The target is a bacterial CBS domain-containing protein, or possibly one domain of it.

Target sequence: MNVKVHELMAASVVTTQPHVTVEHVRGILERNKIGAIPVVDTDGHPVGIVSATDLVADLKAGSPISSVMTEKVYTVPKYEDVSIAARVMRNHKIHRVVVTHEQQVVGILSAFDLLKLVEGHRFVAKNAPTGSKRRGGKRQ

Starting nanobody, numbered sequentially along the chain: QVQLVESGGGLVQAEGSLRLSCLVSGDTFDDNEFGWYRQAPGKQREFVARIGISGNNIYADSVRGRFTISKDNSKKTLYLQMGSLQPEDTAVYYCRLQLEGGYWGQGTQVTVSS

Structure prediction before any mutation:
Amino acid sequence: MNVKVHELMAASVVTTQPHVTVEHVRGILERNKIGAIPVVDTDGHPVGIVSATDLVADLKAGSPISSVMTEKVYTVPKYEDVSIAARVMRNHKIHRVVVTHEQQVVGILSAFDLLKLVEGHRFVAKNAPTGSKRRGGKRQ
Amino acid sequence: QVQLVESGGGLVQAEGSLRLSCLVSGDTFDDNEFGWYRQAPGKQREFVARIGISGNNIYADSVRGRFTISKDNSKKTLYLQMGSLQPEDTAVYYCRLQLEGGYWGQGTQVTVSS
Repeated sequence: MNVKVHELMAASVVTTQPHVTVEHVRGILERNKIGAIPVVDTDGHPVGIVSATDLVADLKAGSPISSVMTEKVYTVPKYEDVSIAARVMRNHKIHRVVVTHEQQVVGILSAFDLLKLVEGHRFVAKNAPTGSKRRGGKRQ
Repeated sequence: QVQLVESGGGLVQAEGSLRLSCLVSGDTFDDNEFGWYRQAPGKQREFVARIGISGNNIYADSVRGRFTISKDNSKKTLYLQMGSLQPEDTAVYYCRLQLEGGYWGQGTQVTVSS
């Protein structure tokens, strides 16, 4: 069974633009209770990403977000397998990917969102203890 | 694990030059963006220069034409060549890995005397 990126990502997307100030973006992140925001051009194409962590330093409040954003944006299409998004995150040591549809930003998928894939699963130990008695029920 | 270590700061007379270096440890240097920022006493940290993925360097208006950012992939070192220095350039200069959740260096002091 293939879980697709759009099935795990946040239902709404909040974006910003390169000229918006650091102060305003901090406010957007806080008000929307989100950890990162894609930066888009006037056509909705991703041109950067900013996380709350990027804004921790005592940055000049009036600076445009383009001065602090990460321009190397890793994207995945919304119908892509979640495993691809997970691999991109691991390979590039990032915690979020920008989700696109027809080159427009439609969301963000985070490593935290991926935890939904393991909720409710029982994991079978690789080296199960010897001599243990089974109490009934199934193990995974 | 990524570490960034700045060096090359010091005291210089107005109109002088300095070259800052930032040695980057780890295996993420070649494919990432890096930048320089500065923070004067009592002021907020501000952008100075960034070396972009597409080869375009970006500079704050206050340093355009005077500062040049570059990198040497073989030495895993980011540089900031600073010319025509003025007292207003006095600050602690920081290098930064510009990756989501990226790292800052510890900073190097630059002091420009009149």

All structures and binding outcomes here are computed predictions, with no measured affinities behind them.

The first mutant carried G102S in CDR3. The starting nanobody had no reliable pose, so no contacts could be assigned to G102. The swap was predicted to boost binding, and the mutant became the reference. S102 hydrogen-bonded to target D54 through both backbone and side chain. A small hydroxyl suits a carboxylate and probably helped anchor the loop.

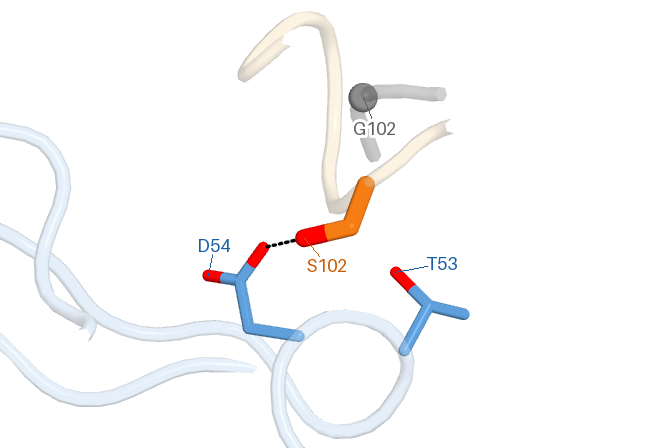
G102S beside target T53 and D54, with the old side chain gray, the new one orange and target residues blue. Each close-up shows one of several predicted models, with close polar atoms joined by dashes; the text counts only contacts that most of the models share.

Next came I53Y+I58K+E100D. In CDR2, I53 had rested against target E71 and K72, while I58 only grazed E71. In CDR3, E100 had packed against target I94 and H95 and hydrogen-bonded to the backbone and side chain of H95. Predicted affinity was higher, and all three swaps were carried forward. Y53 lay against target K72, K58 formed a salt bridge with target E71, and D100 kept the glutamate's contacts. Framework Q39 also gained a hydrogen bond to target D58. The new charge pair is a plausible contributor, but no swap was tested alone.

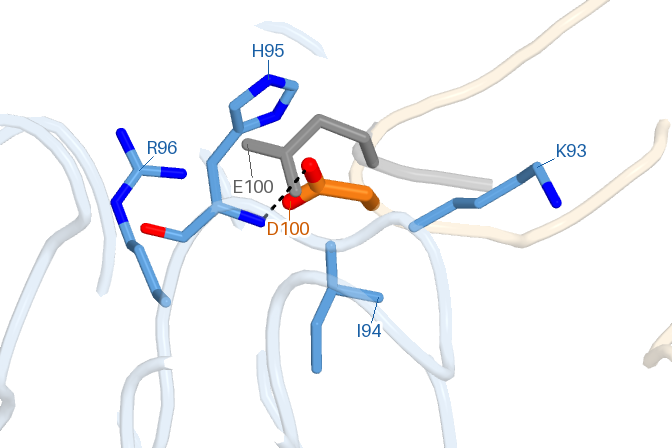
E100D with target K93, I94, H95 and R96.

E33D shortened a CDR1 side chain that had packed against target T70 and E71 and hydrogen-bonded to the backbone of E71 and K72, despite lying near the like charge of E71. This mutant was inferior by the score. D33 retained the hydrogen bonds and the nearby like charge but lost the packing. Binder Q98 came to rest on target T70, while binder Q39 lost its bond to target D58. Glutamate's extra methylene apparently gave a better fit.

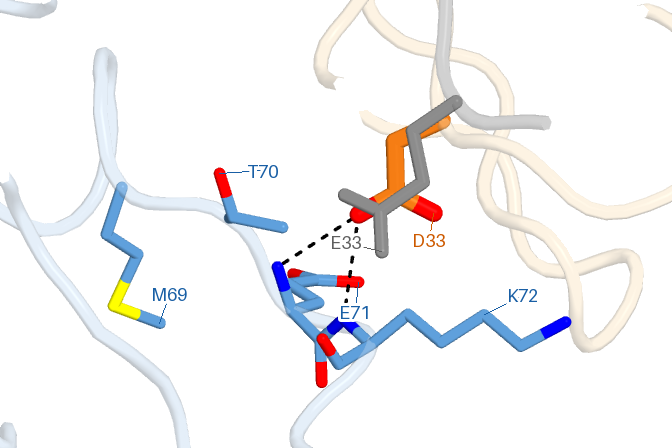
E33D with target M69, T70, E71 and K72.

R50H replaced a CDR2 arginine that had hydrogen-bonded to the backbone of target S66 and S67, and had both packed and formed a salt bridge with target E71. The mutant was expected to be a much weaker binder, and no dependable pose emerged. Histidine is shorter and mostly uncharged, so it probably could not span these partners.

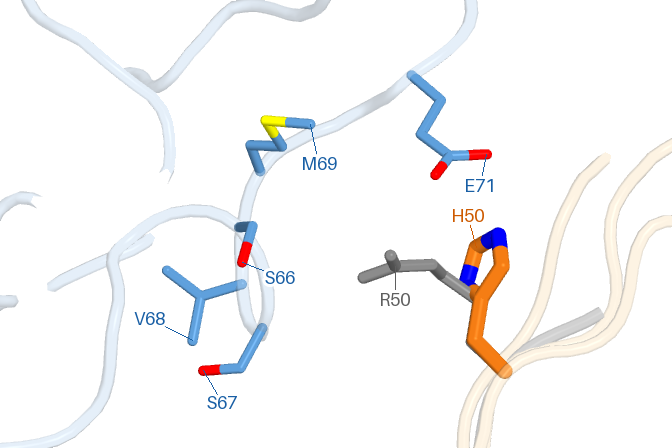
R50H, overlaid on the earlier design's pose, with target S66, S67, V68, M69 and E71.

In Y53S+G101K+S102R, the outgoing Y53 had leaned on target K72, G101 had brushed target S51, T53 and D54, and S102 had hydrogen-bonded to D54. Predicted affinity was far lower, and the pose became uncertain. Two long, positive side chains may have crowded CDR3 despite the acidic partner nearby, although the loss of the tyrosine could also have mattered.

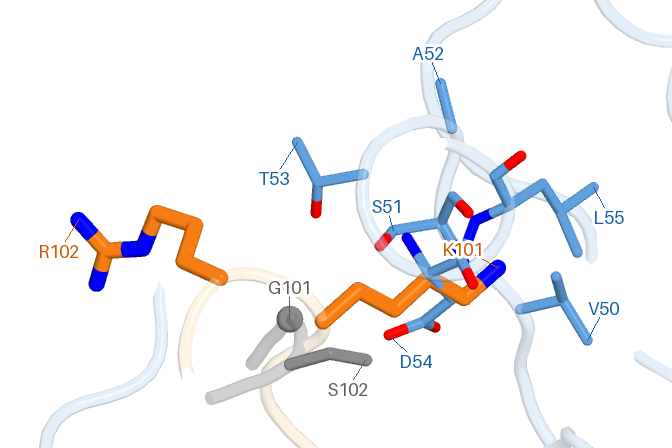
G101K and S102R, overlaid on the earlier design's pose, with target residues V50 through L55.

D30S+E33D+L99F changed D30, which had no lasting contact, E33, which held the target's T70 to K72 stretch, and L99, which skimmed target H92 and I94. The combination was expected to hurt. S30 made no stable contact either, D33 only grazed its stretch, and F99 packed against target K93. Since E33D had been unfavorable alone, it could account for the decline, leaving the other swaps' effects unknown.

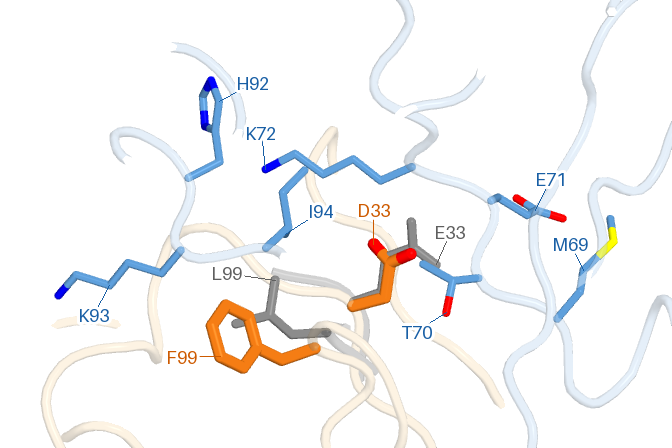
E33D and L99F with target M69 to K72 and H92 to I94.

G101L added a side chain where glycine had made only glancing contact with target S51, T53 and D54. Predicted affinity was essentially unchanged, and the reference stayed. L101 packed against target T53, so there seemed to be room for bulk, though little reward for it on this polar patch.

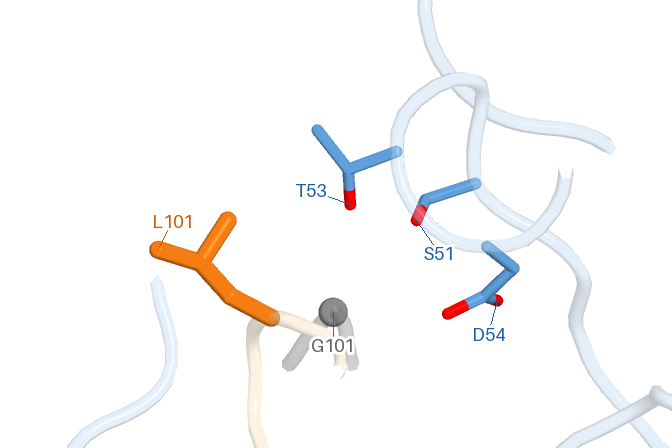
G101L with target S51, T53 and D54.

K58R exchanged the lysine paired with target E71 for the other long, basic residue. The two designs were about level by the score, and lysine was retained. R58 made the same salt bridge, suggesting that either positive group could serve.

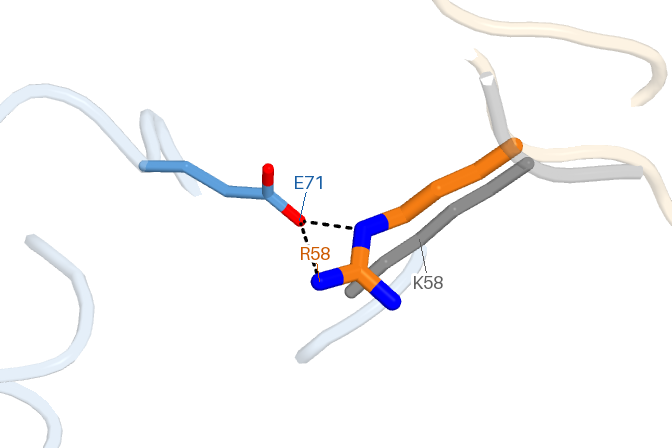
K58R with target E71.

D100N removed the charge from a residue that had packed against target I94 and H95 and hydrogen-bonded to H95. It was expected neither to help nor to hurt, and was not adopted. N100 kept the packing and bonded to the backbone of target K93 and H95, while binder Q98 gained a hydrogen bond to target T70. Shape and polarity evidently mattered more than charge here.

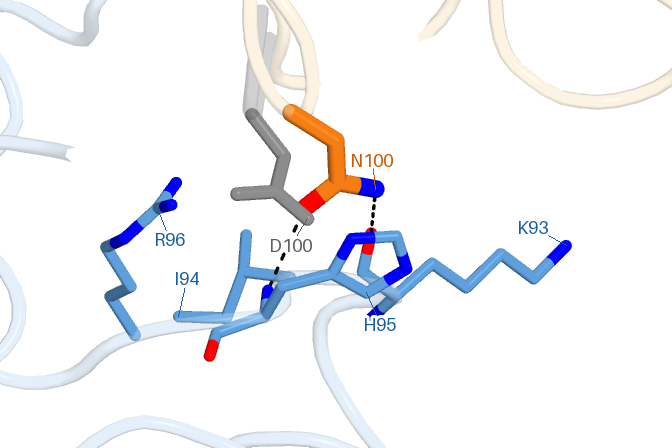
D100N with target K93, I94, H95 and R96.

R50L+Y53I+G101A altered the arginine linking target S66, S67 and E71, the tyrosine on target K72, and the glycine near target T53. It was predicted to diminish binding sharply, and the model could not place the nanobody reliably. R50L is the likeliest cause, because leucine offers neither charge nor side-chain hydrogen bonds and R50H alone had been similarly damaging. The other swaps may still have contributed.

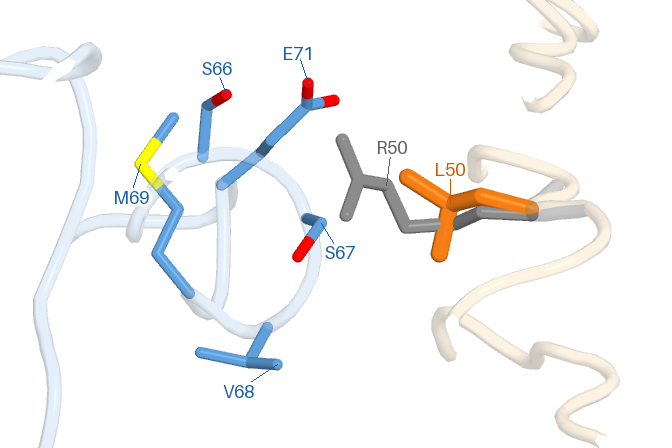
R50L, overlaid on the earlier design's pose, with target S66, S67, V68, M69 and E71.

Y53D put an acid in place of the ring resting on target K72. Predicted binding held roughly steady, so Y53 remained. D53 packed against that lysine and formed a salt bridge with it, and binder D100 formed another with target R96. Exposed charge pairs often gain little over contact with water, which may explain the absence of a benefit.

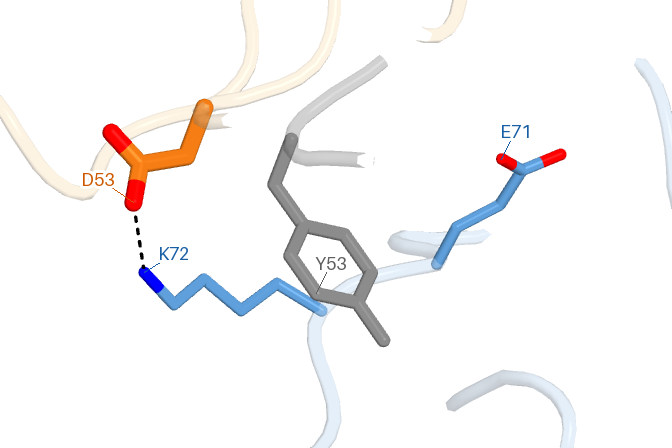
Y53D with target E71 and K72.

L99S replaced the CDR3 leucine that had lightly touched target H92 and I94. The mutant was superior by the score and took over as the reference. S99 had no persistent target contact, though its neighbor Q98 gained a hydrogen bond to target T70. That bond had also appeared with D100N without benefit, so the contacts do not fully explain the gain. Removing a poorly buried hydrophobic group may have helped.

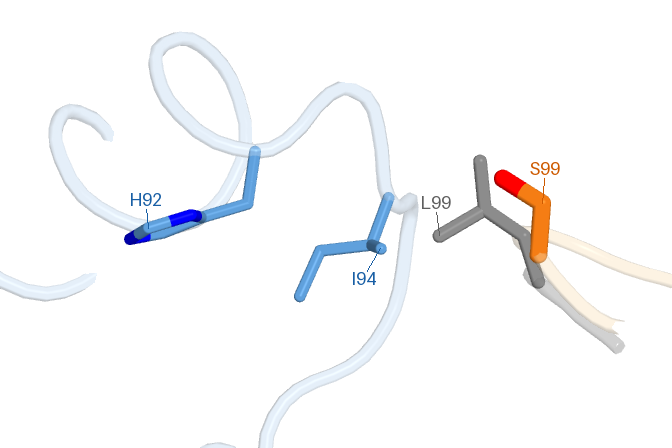
L99S with target H92 and I94.

E33D+G52S+N56R combined the shortening of E33, which lay along target T70 to K72, with two CDR2 swaps. G52 had just reached target E71, and N56 had no regular partner. This mutant was expected to be a weaker binder. D33 kept its backbone bonds and its packing on target E71, but binder Q98 now packed on target T70 in its place. S52 and R56 merely brushed target E71, apparently offering too little to offset the shorter acid.

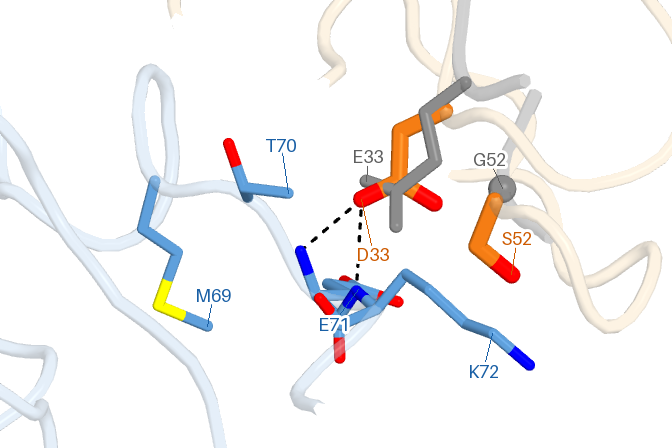
E33D and G52S with target M69, T70, E71 and K72.

E33D was then made alone in the S99 reference, where E33 still packed against target T70 and E71 and bonded to the backbone of E71 and K72. Predicted affinity was again lower. D33 preserved the bonds and the E71 packing but lost T70, against which binder Q98 now packed. That loss had accompanied every D33 mutant, suggesting that this position needed glutamate's reach.

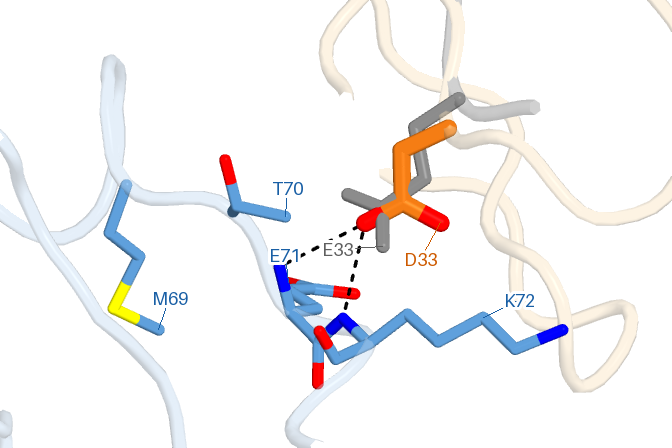
E33D in the S99 background, with target M69, T70, E71 and K72.

R50L+Y53M+Q98K involved R50, bonded to target S66, S67 and E71, and Y53, lying on target K72. It also replaced Q98, which had hydrogen-bonded to target T70 and the backbone of V68 and M69. The mutant was far inferior by the score. L50 and M53 scarcely reached target E71 and K72, respectively, and K98 kept only the bond to target M69. The thinned polar network probably explains the drop, though the blame cannot be divided among the swaps.

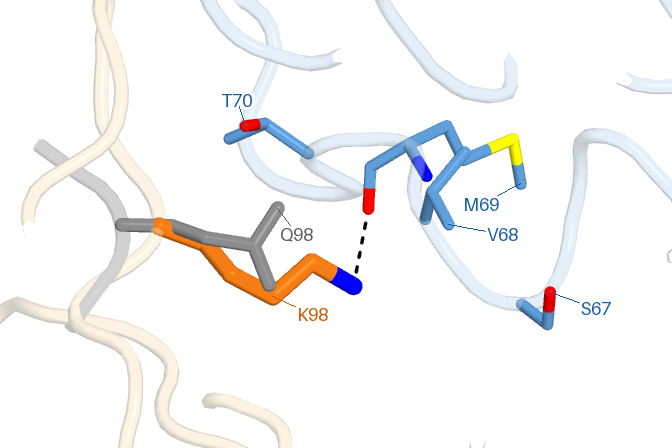
Q98K with target S67, V68, M69 and T70.

R96L changed the binder's CDR3 arginine, which had formed a salt bridge with target D54, packed against target V68 and hydrogen-bonded to its backbone. The swap was predicted to diminish binding greatly, and left no trustworthy pose. Leucine could supply packing but neither polar interaction, so this arginine was probably a central anchor.

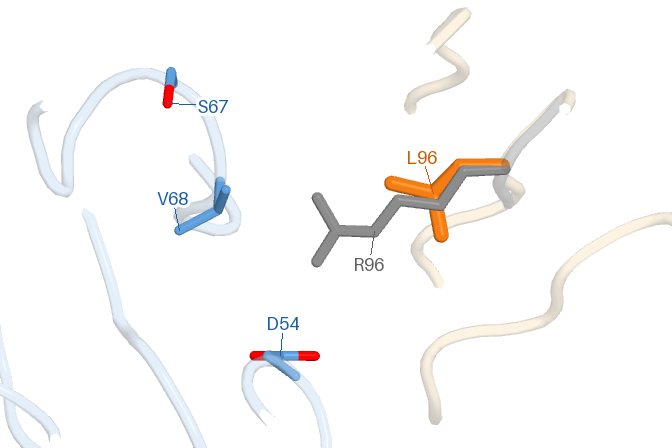
Binder R96L, overlaid on the earlier design's pose, with target D54, S67 and V68.

G52I+S54D+N56R changed CDR2 positions that had done little: G52 grazed target E71, while S54 and N56 had no consistent contacts. The combination was expected to help, and it became the reference. I52 and Y53 packed against target E71 and R56 formed a salt bridge with it, while binder D54 stayed clear of the target. Binder R50 traded its backbone bond with target S67 for one with M69, and binder E33 no longer sat close to the charge of target E71. Enclosing that glutamate with packing and positive charge probably helped. However, R56 had made no such bridge in the D33 and S52 mutant, so its value may depend on its surroundings.

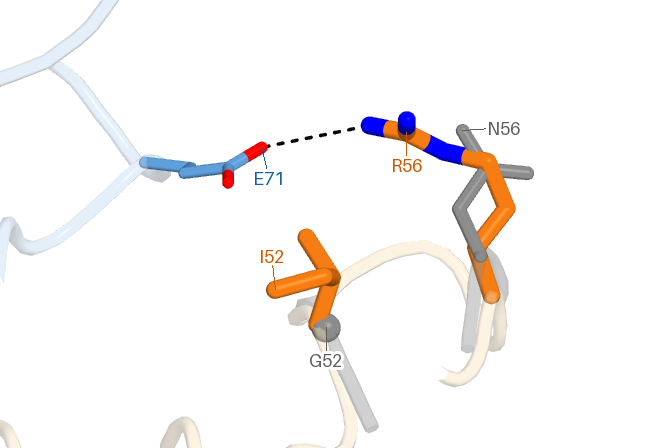
G52I and N56R with target E71.

This was the best design overall. It carried G52I+I53Y+S54D+N56R+I58K+L99S+E100D+G102S, had a confidently modelled interface and was far superior to the start by the score.

Final sequence: QVQLVESGGGLVQAEGSLRLSCLVSGDTFDDNEFGWYRQAPGKQREFVARIIYDGRNKYADSVRGRFTISKDNSKKTLYLQMGSLQPEDTAVYYCRLQSDGSYWGQGTQVTVSS

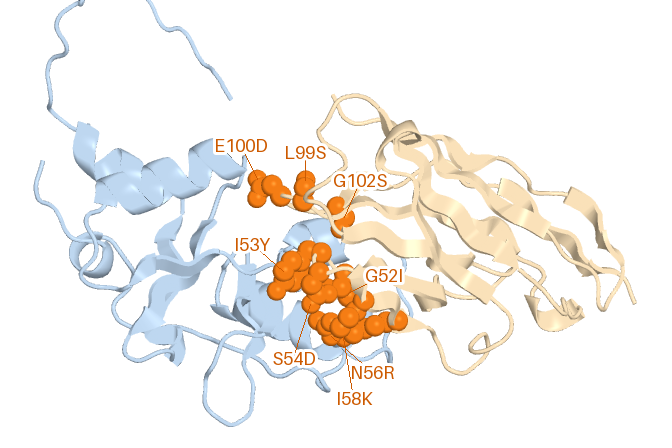
The final complex, with the target pale blue, the binder pale orange and side chains that differ from the start shown as orange spheres.

For this target, the predictions favor arginines at binder positions 50 and 96, which pair with target E71 and D54, respectively, and hydrogen-bond to the target backbone between S66 and M69. They also favor glutamate at 33, reaching target T70 to K72, and a small hydroxyl at 102, facing target D54. Target E71 appears best surrounded by a hydrophobic residue at 52 and positive residues at 56 and 58, although these arrived in combinations. Binder Q98 adds hydrogen bonds along target V68 to T70. In the framework, Y37 and F47 meet target S67, while Q39, Q44, R45 and W104 cover target A57 to A61.

The modelled interface leaves some freedom: tyrosine or aspartate at 53, lysine or arginine at 58, aspartate or asparagine at 100, and glycine or leucine at 101. At 99, serine is preferred to leucine. The predictions argue against replacing either anchoring arginine and against shortening E33, and, less certainly, against Q98K or long basic residues at 101 and 102 together.